# Reshaping a nanobody against a bacterial HTH merR-type protein

The target is a bacterial HTH merR-type domain-containing protein.

Target sequence: MEMRDDDATWSISDLAGRFDLPTHVLRHWEDLGLLEPQRNASGYRRYGHDDLVRVAVIQRNKLAGMTLEQIGVLLDADARDRHEVLEAHLRDLEERRIALERSREMTEHALRCRAHDITACPRFASAVEDLVEGRRHPGLTRA

Starting nanobody, numbered sequentially along the chain: EVQLVESGGGLVQAGGSLRLSCVASGIILSDSFIAWYRQPPGNERDWVATIYGKTTFYADSVKGRFTVSRDNAKNTLYLQMNSLEPEDTATYYCWDFFNNIWGQGTLVTVSS

Predicted complex (target, then binder):
């Protein structure tokens, strides 16, 4: 990304409101070192475009299940154990993807078996039995 | 794969208006961090505007004249440019931050 002379800045109240966050959340992230806003001559925080990017990264990765500590590692190329932290997050994301796929499949079975008790549906019961007995089903068994 | 394709550029007289489009594929537009940048002839790319979710941000040089918007049904971002000035002459790019993908750009020329 190439940035030139961008003087646009926002107050903490304006930025927090735009991201639908309380202002104390932005201060907390600053205390943790995730944000480093400039201060104007009166001592008030001023956020620039790079801070918008950082807030967006923090928000998106919190929603994806990263802790603020892990997000700090993501945002700092020199962080200790960075590779291991990011690989652990990728494994967690894959586990969540598989869980979502299992839920999607069960939902599809429920729709197809609406005319029957879903617990008596052969395809649903077989998929559940495979999970209970440890057998892998291509759409239900990925960890 | 993510692709961004800009269109809508052209020649316009000072004071006129243009609407640029950025058609996205391979992403969910409402869940994106997308920005408009412009590169004046012989210069570096400058930030113009950003949209993230329902929130928009503008560079001071375009605030009040440019508006970014989104049509989720067409998976398209727009940049409405009003009260154009010769200094707005540039190639305009859209950029998806999360995938780090740029479009190929669309040229806007504003004549005096």
């Amino acid at each position: 990304m190439e940035m030139r002379d961008d003087d646009a800045t926002w107050s903490i109240s304006d930025l927090a409101g735009r991201f639908d966050l309380p202002t104390h959340v932005l201060r907390h992230w600053e205390d943790l070192g995730l944000l480093e806003p400039q201060r104007n001559a009166s001592g008030y925080r001023r956020y620039g475009h790079d801070d918008l990017v950082r807030v967006a990264v923090i928000q998106r990765n919190k929603l994806a299940g990263m802790t603020l500590e892990q997000i700090g590692v993501l945002l700092d190329a020199d962080a200790r154990d960075r590779h291991e932290v990011l690989e652990a997050h990728l494994r967690d994301l894959e586990e969540r993807r598989i869980a979502l796929e299992r839920s999607r499949e069960m939902t599809e079975h429920a729709l197809r078996c609406r005319a029957h008790d879903i617990t008596a549906c052969p395809r649903f019961a077989s998929a559940v039995e495979d999970l209970v007995e440890g057998r892998r089903h291509p759409g239900l068994t990925r960890a | 794969e993510v692709q961004l394709v800009e269109s809508g550029g052209g020649l316009v007289q000072a004071g006129g208006s243009l609407r640029l489009s950025c058609v996205a594929s391979g992403i969910i537009l409402s869940d994106s961090f997308i920005a408009w940048y412009r590169q004046p002839p012989g210069n570096e790319r400058d930030w113009v505007a950003t949209i993230y979710g329902k929130t928009t941000f503008y560079a001071d040089s375009v605030k009040g004249r440019f508006t970014v918007s989104r049509d989720n049904a067409k998976n398209t971002l727009y940049l409405q440019m009003n009260s154009l000035e010769p200094e707005d002459t540039a190639t305009y790019y859209c950029w998806d931050f999360f995938n780090n993908i740029w479009g190929q750009g669309t040229l806007v020329t504003v004549s005096s």

All structures and binding effects here are computed, not measured.

## The CDR loops at target Arg18, Phe19 and Arg60

The first round changes the binder's Tyr52 to Trp and Thr56 to Glu. Predicted affinity decreases relative to the starting design, which remains the running best. In CDR2, Tyr52 rests on target Phe19 and Ala56, while the backbone of Thr56 hydrogen-bonds to target Arg18. The variant has no reliable pose. A larger ring may crowd the site, but the added charge could also matter.

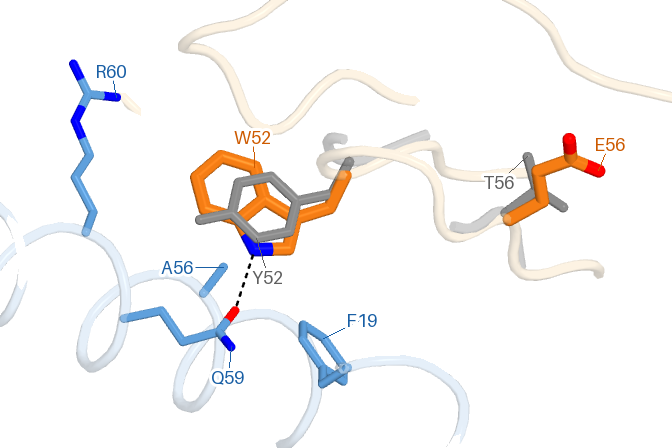
Tyr52 to Trp and Thr56 to Glu with target Phe19, Ala56, Gln59 and Arg60; in the close-ups, old side chains are gray, new ones orange and target residues blue. Here and below, any dashes link polar atoms that lie close in one sampled model; a bond that most other predictions lack is treated as absent in the text.

Next come Asp31 to Leu, Tyr52 to Arg and Phe57 to Leu, and honestly, this mutant looks like a big step backward in the prediction. Asp31 in CDR1 forms a salt bridge and a backbone hydrogen bond with target Arg60. Phe57 in CDR2 nestles among target Trp10, Leu15, Arg18, Phe19 and Leu52. The variant cannot be placed with confidence, plausibly because it gives up a charge pair and aromatic packing at once.

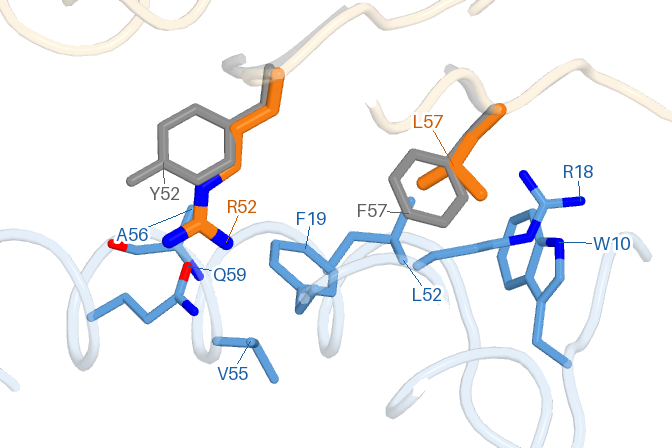
Tyr52 to Arg and Phe57 to Leu, overlaid on the earlier pose, with target Trp10, Arg18, Phe19, Leu52 and Ala56.

For Tyr52 to Trp with Phe98 to Met, the model expects binding to fall sharply. Phe98 in CDR3 lies against target Arg60, and flexible methionine lacks a flat face to offer an arginine. No dependable pose emerges. Trp52 has now appeared in two setbacks, which casts suspicion on it, although it is never tested alone.

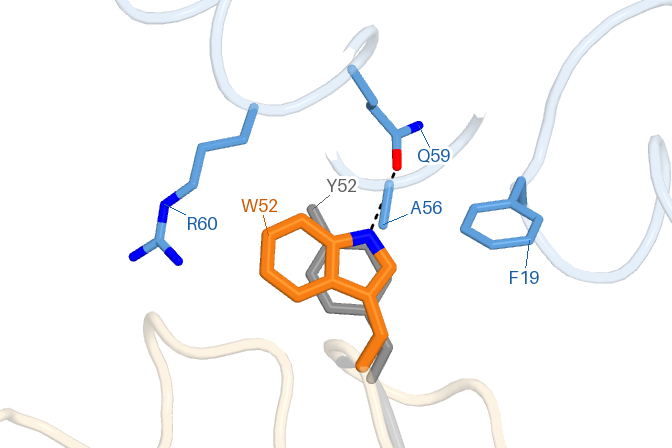
Tyr52 to Trp with target Phe19, Ala56, Gln59 and Arg60.

Changing Phe57 to Glu and Phe98 to Val is likely, relative to the running best, very detrimental to binding. The new contacts are too uncertain to read. Glutamate would bring a charge into the largely hydrophobic patch around target Trp10, Phe19 and Leu52, and short valine might not reach target Arg60.

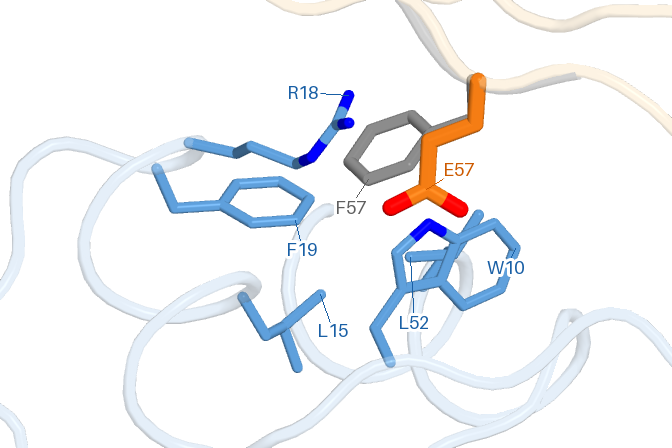
Phe57 to Glu, overlaid on the earlier pose, with target Trp10, Leu15, Arg18, Phe19 and Leu52.

Following Thr55 to Val and Phe98 to Pro, computed affinity drops steeply. Thr55 in CDR2 leans on target Arg18 and hydrogen-bonds to its backbone. Valine has a similar shape but no hydroxyl, while proline removes the aromatic ring at 98 and constrains CDR3. Either could explain why the complex has no well-defined arrangement.

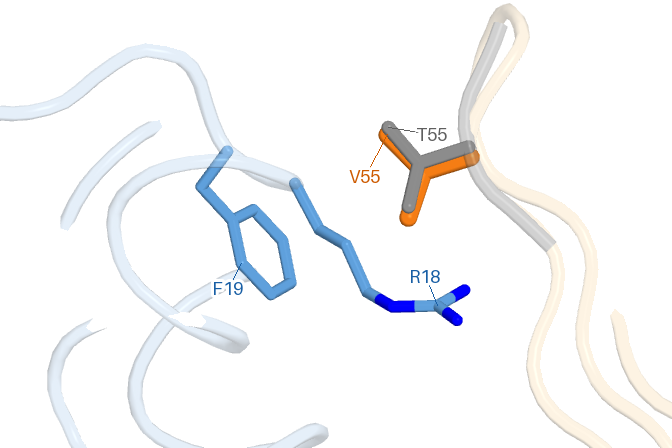
Thr55 to Val with target Arg18 and Phe19.

With Phe33 to Val and Tyr52 to Gln, the mutant looks like a major step backward in the model. Phe33 in CDR1 covers target Val53 and Ala56, and Tyr52 meets that same alanine. The variant's position is unresolved. Alanine's tiny side chain leaves the binder to supply the bulk, so shrinking both residues probably leaves a gap.

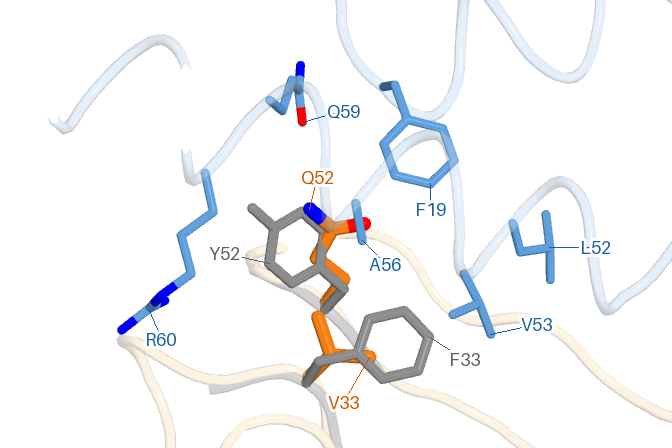
Tyr52 to Gln and Phe33 to Val, overlaid on the earlier pose, with target Phe19, Leu52, Val53 and Ala56.

For Gly53 to Gln with Thr55 to Ser, both in CDR2, the model expects binding to rise. Gly53 has no stable contact, whereas Gln53 grazes target Phe19 and Gln59. Ser55 keeps a hydroxyl, along with the packing and backbone hydrogen bond at target Arg18. Nearby, binder Thr50 gains a hydrogen bond to target His49, while binder Phe57 loses touch with target Leu15. The loop may be settling differently, though neither substitution can take sole credit. Both enter the running best.

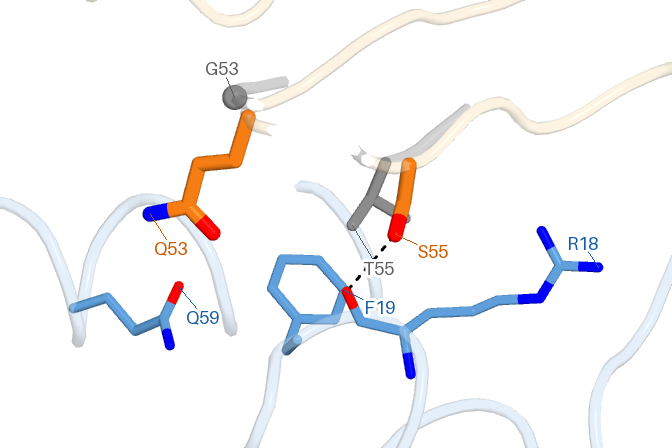
Thr55 to Ser and Gly53 to Gln with target Arg18, Phe19 and Gln59.

## The target helix from His49 to Arg60

Changing Tyr58 to Met and Phe98 to Leu is likely detrimental to binding, relative to the new running best. Tyr58 in CDR2 only brushes target Ala8 and Trp10, as does methionine. The clearer difference is at 98: phenylalanine now spans target Ala56, Val57 and Arg60, but leucine retains only the arginine. Reduced coverage of the helix is a plausible cause, and the pair is dropped.

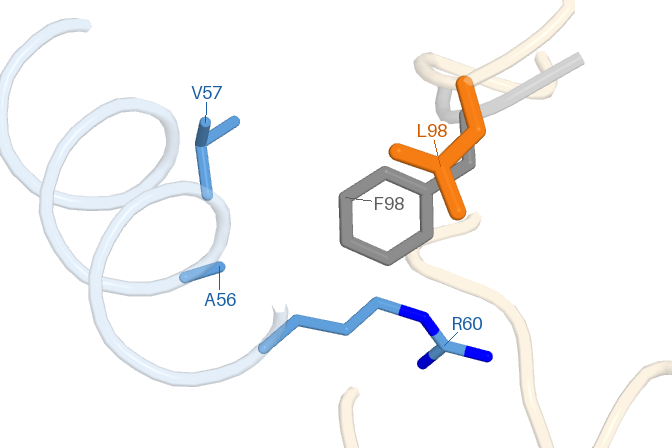
Phe98 to Leu with target Ala56, Val57 and Arg60.

Following Phe33 to Met and Phe97 to Leu, predicted affinity increases. Met33 covers target Leu52, Val53 and Ala56, just as phenylalanine does in the running best, suggesting that a long nonpolar chain can stand in for the ring. In CDR3, Leu97 keeps target Val53 but gives up target Val57. Binder Tyr52 also gains a hydrogen bond to target Gln59, which may help, although the contacts do not clearly explain the gain. This variant becomes the running best.

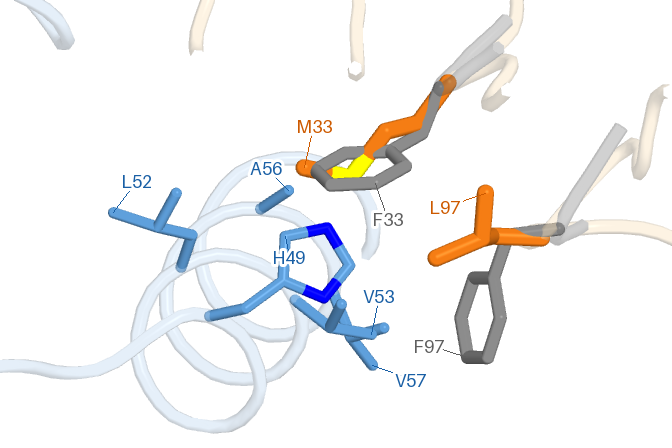
Phe33 to Met and Phe97 to Leu with target His49, Leu52, Val53, Ala56 and Val57.

The mutant combining Thr50 to Ser with Ser55 to Thr looks like a step backward in the prediction and is set aside. Ser50 in CDR2 only skims target His49, losing the hydrogen bond. Thr55 still touches target Arg18 but no longer bonds to its backbone, and binder Met33 slips off target Val53 and Ala56. Since Thr55 makes that bond in the starting design, the loss probably reflects how the loop sits in this combination.

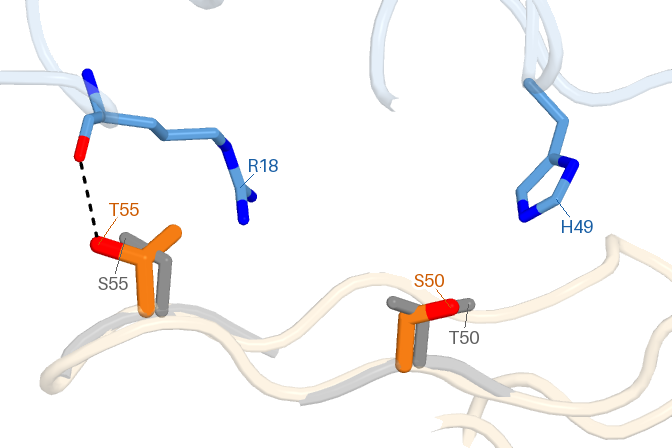
Ser55 to Thr and Thr50 to Ser with target Arg18 and His49.

For Ile28 to Thr, Met33 back to Phe and Phe98 to Trp, the model expects binding to rise. Position 28 in CDR1 has no lasting target contact before or after, and Phe33 touches the same residues as methionine. Trp98 keeps target Ala56, Val57 and Arg60, perhaps covering them more fully with its broader ring.

Elsewhere, binder Leu97 now reaches target Val57, and binder Tyr52 loses its bond to target Gln59. Framework Glu44 parts from target Glu2, which may relieve repulsion between like charges. The individual contributions cannot be separated, and all three substitutions join the running best.

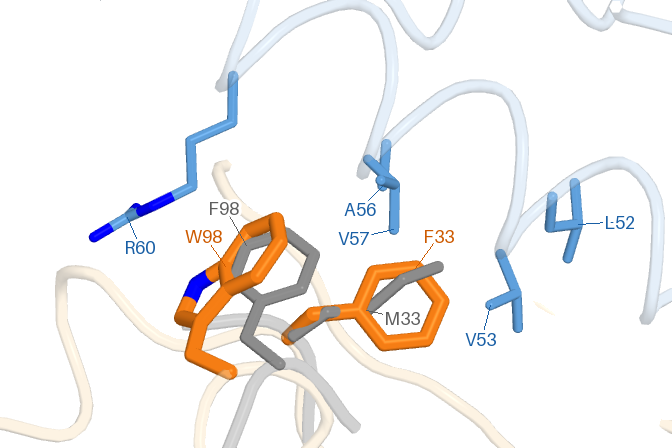
Met33 to Phe and Phe98 to Trp with target Leu52, Val53, Ala56, Val57 and Arg60.

## CDR2 between target Trp10, Phe19 and His49

Changing Thr50 to Glu and Tyr58 to Arg is likely to be strongly detrimental to binding. Glu50 still hydrogen-bonds to target His49, and Arg58, like tyrosine, makes only glancing contact with target Ala8 and Trp10. Binder Phe57 picks up target Phe19, but binder Phe33 loses target Leu52 and binder Leu97 loses target Val57. These shifts hardly account for so large a drop. One possibility is that partly burying a charge costs more than the hydrogen bond repays.

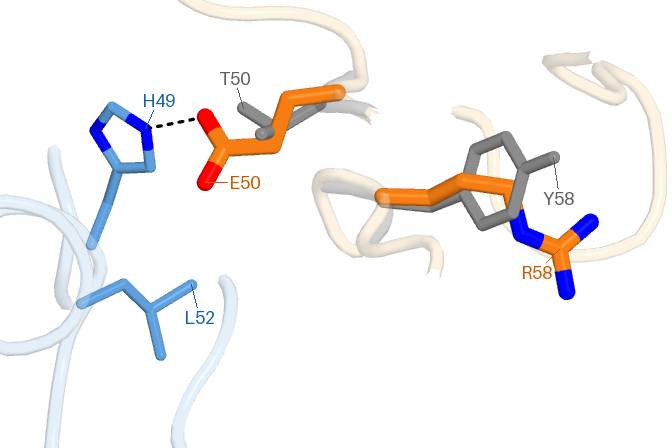
Thr50 to Glu and Tyr58 to Arg with target His49 and Leu52.

Following Tyr52 to Asp and Tyr58 to Asp, modelled affinity decreases greatly, and the binder finds no convincing position. Tyr58 contributes little direct contact, but Tyr52 lies on target Phe19 and Ala56, a nonpolar surface that a short, charged side chain would cover poorly. Trp, Arg, Gln and Asp at 52 all appear in poorer variants, suggesting that both size and chemistry matter, though each comes with other changes.

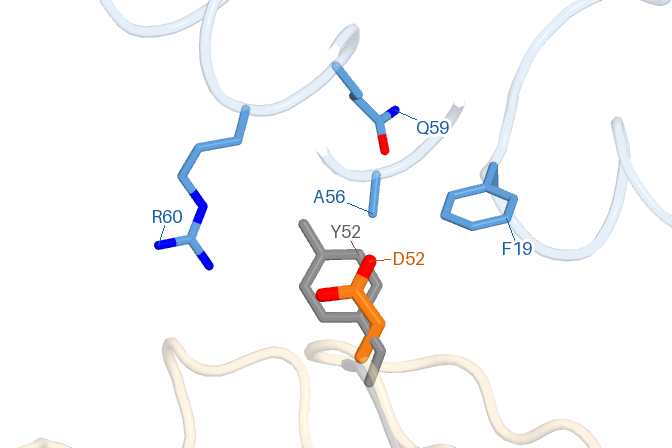
Tyr52 to Asp with target Phe19, Ala56, Gln59 and Arg60.

Honestly, the mutant with Ser55 to Asn, Phe57 to Thr and Trp95 to Leu looks far weaker in the prediction. In the running best, Ser55 bonds to the backbone of target Arg18, Phe57 sits against target Trp10, Arg18 and Leu52, and Trp95 in CDR3 rests on target Val53. The variant yields no trustworthy pose. Losing both large rings probably removes too much packing, and asparagine may not reproduce serine's hydrogen-bond geometry.

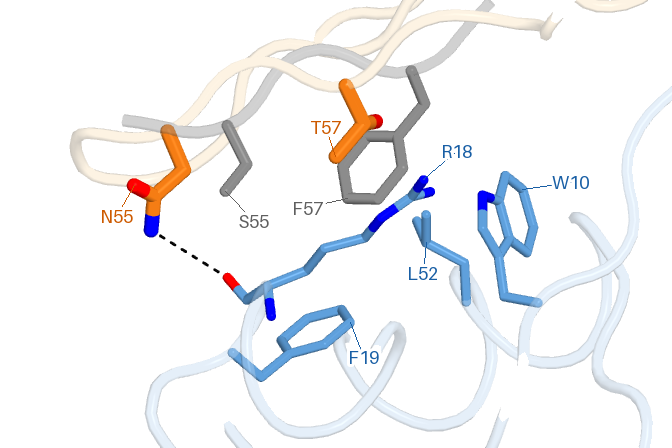
Phe57 to Thr and Ser55 to Asn with target Trp10, Arg18, Phe19 and Leu52.

## CDR3 and CDR1 along target Val53, Val57 and Arg60

For Trp95 to Phe with Leu97 to Val, the model expects binding to fall a long way. Phe95 makes no consistent target contact, whereas tryptophan reaches target Val53. Val97 only grazes that residue, while leucine packs against both it and target Val57. Both substitutions preserve hydrophobic character, so the likely problem is reach: the smaller side chains stop short of the helix.

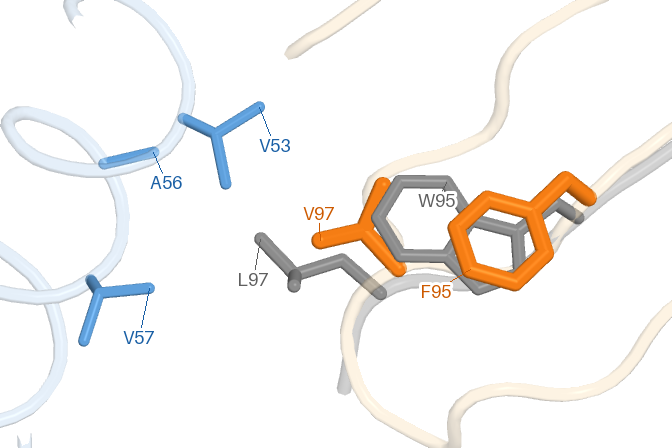
Leu97 to Val and Trp95 to Phe with target Val53, Ala56 and Val57.

Changing Asp31 to Ile and Trp98 to Gln is likely, relative to the running best, very damaging to binding. Ile31 gives up the salt bridge and hardly meets target Arg60. Gln98 hydrogen-bonds to that arginine but loses tryptophan's packing against it and against target Ala56 and Val57. Binder Thr50 also loses its bond to target His49, while binder Phe57 gains target Phe19. The new contacts apparently cannot replace a charge pair and a broad aromatic surface.

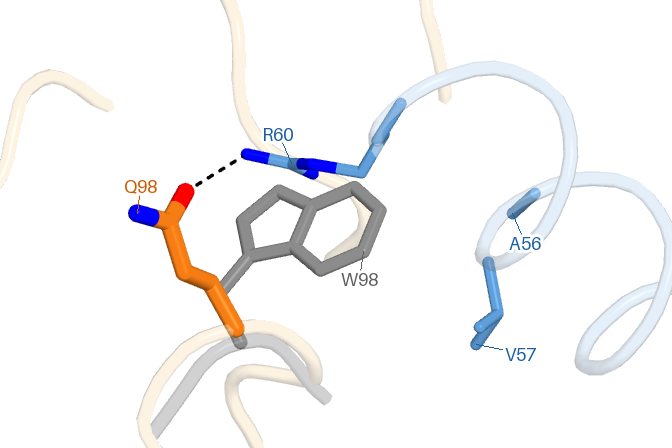
Trp98 to Gln with target Ala56, Val57 and Arg60.

## What the target wants from a binder

The best design overall comes from round 11 and is predicted to bind far better than the start, with moderate confidence in its interface. It carries Ile28 to Thr, Gly53 to Gln, Thr55 to Ser, Phe97 to Leu and Phe98 to Trp, with Phe33 restored.

Final sequence: EVQLVESGGGLVQAGGSLRLSCVASGITLSDSFIAWYRQPPGNERDWVATIYQKSTFYADSVKGRFTVSRDNAKNTLYLQMNSLEPEDTATYYCWDLWNNIWGQGTLVTVSS

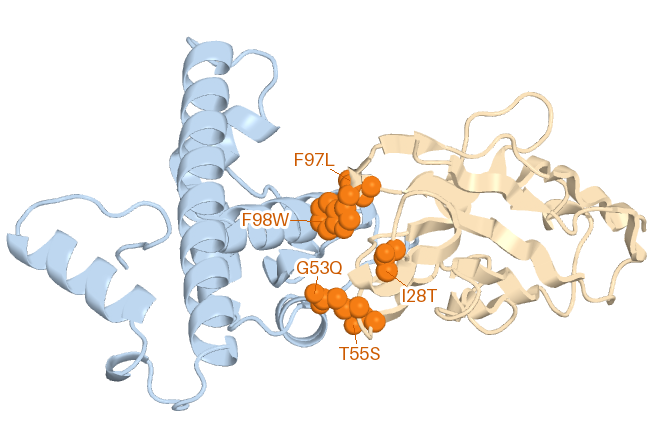
The whole final complex, with the target pale blue, the binder pale orange and side chains that differ from the start shown as orange spheres.

The predictions favor generous nonpolar coverage of the target helix bearing Leu52, Val53, Ala56 and Val57. The binder supplies it with Phe or Met at 33, Trp at 95, Leu or Phe at 97, and Trp or Phe at 98. They also favor keeping binder Tyr52 against target Phe19 and Ala56, and binder Phe57 against target Trp10, Arg18 and Leu52.

Around this core, the favored binder residues are Asp31 for the salt bridge to target Arg60, a small hydroxyl side chain at 55 for the backbone of target Arg18, and Thr50 for target His49. Binder Trp47, Thr56 and Asp60 add contacts with target His49, Arg18 and Ala8 respectively, but Trp47 and Asp60 are never varied and Thr56 only once.

The predictions argue against shortening side chains until they miss the helix, placing charges on the nonpolar patches, and trading broad packing for a hydrogen bond. Because every round combines substitutions, these preferences are inferences from the overall pattern.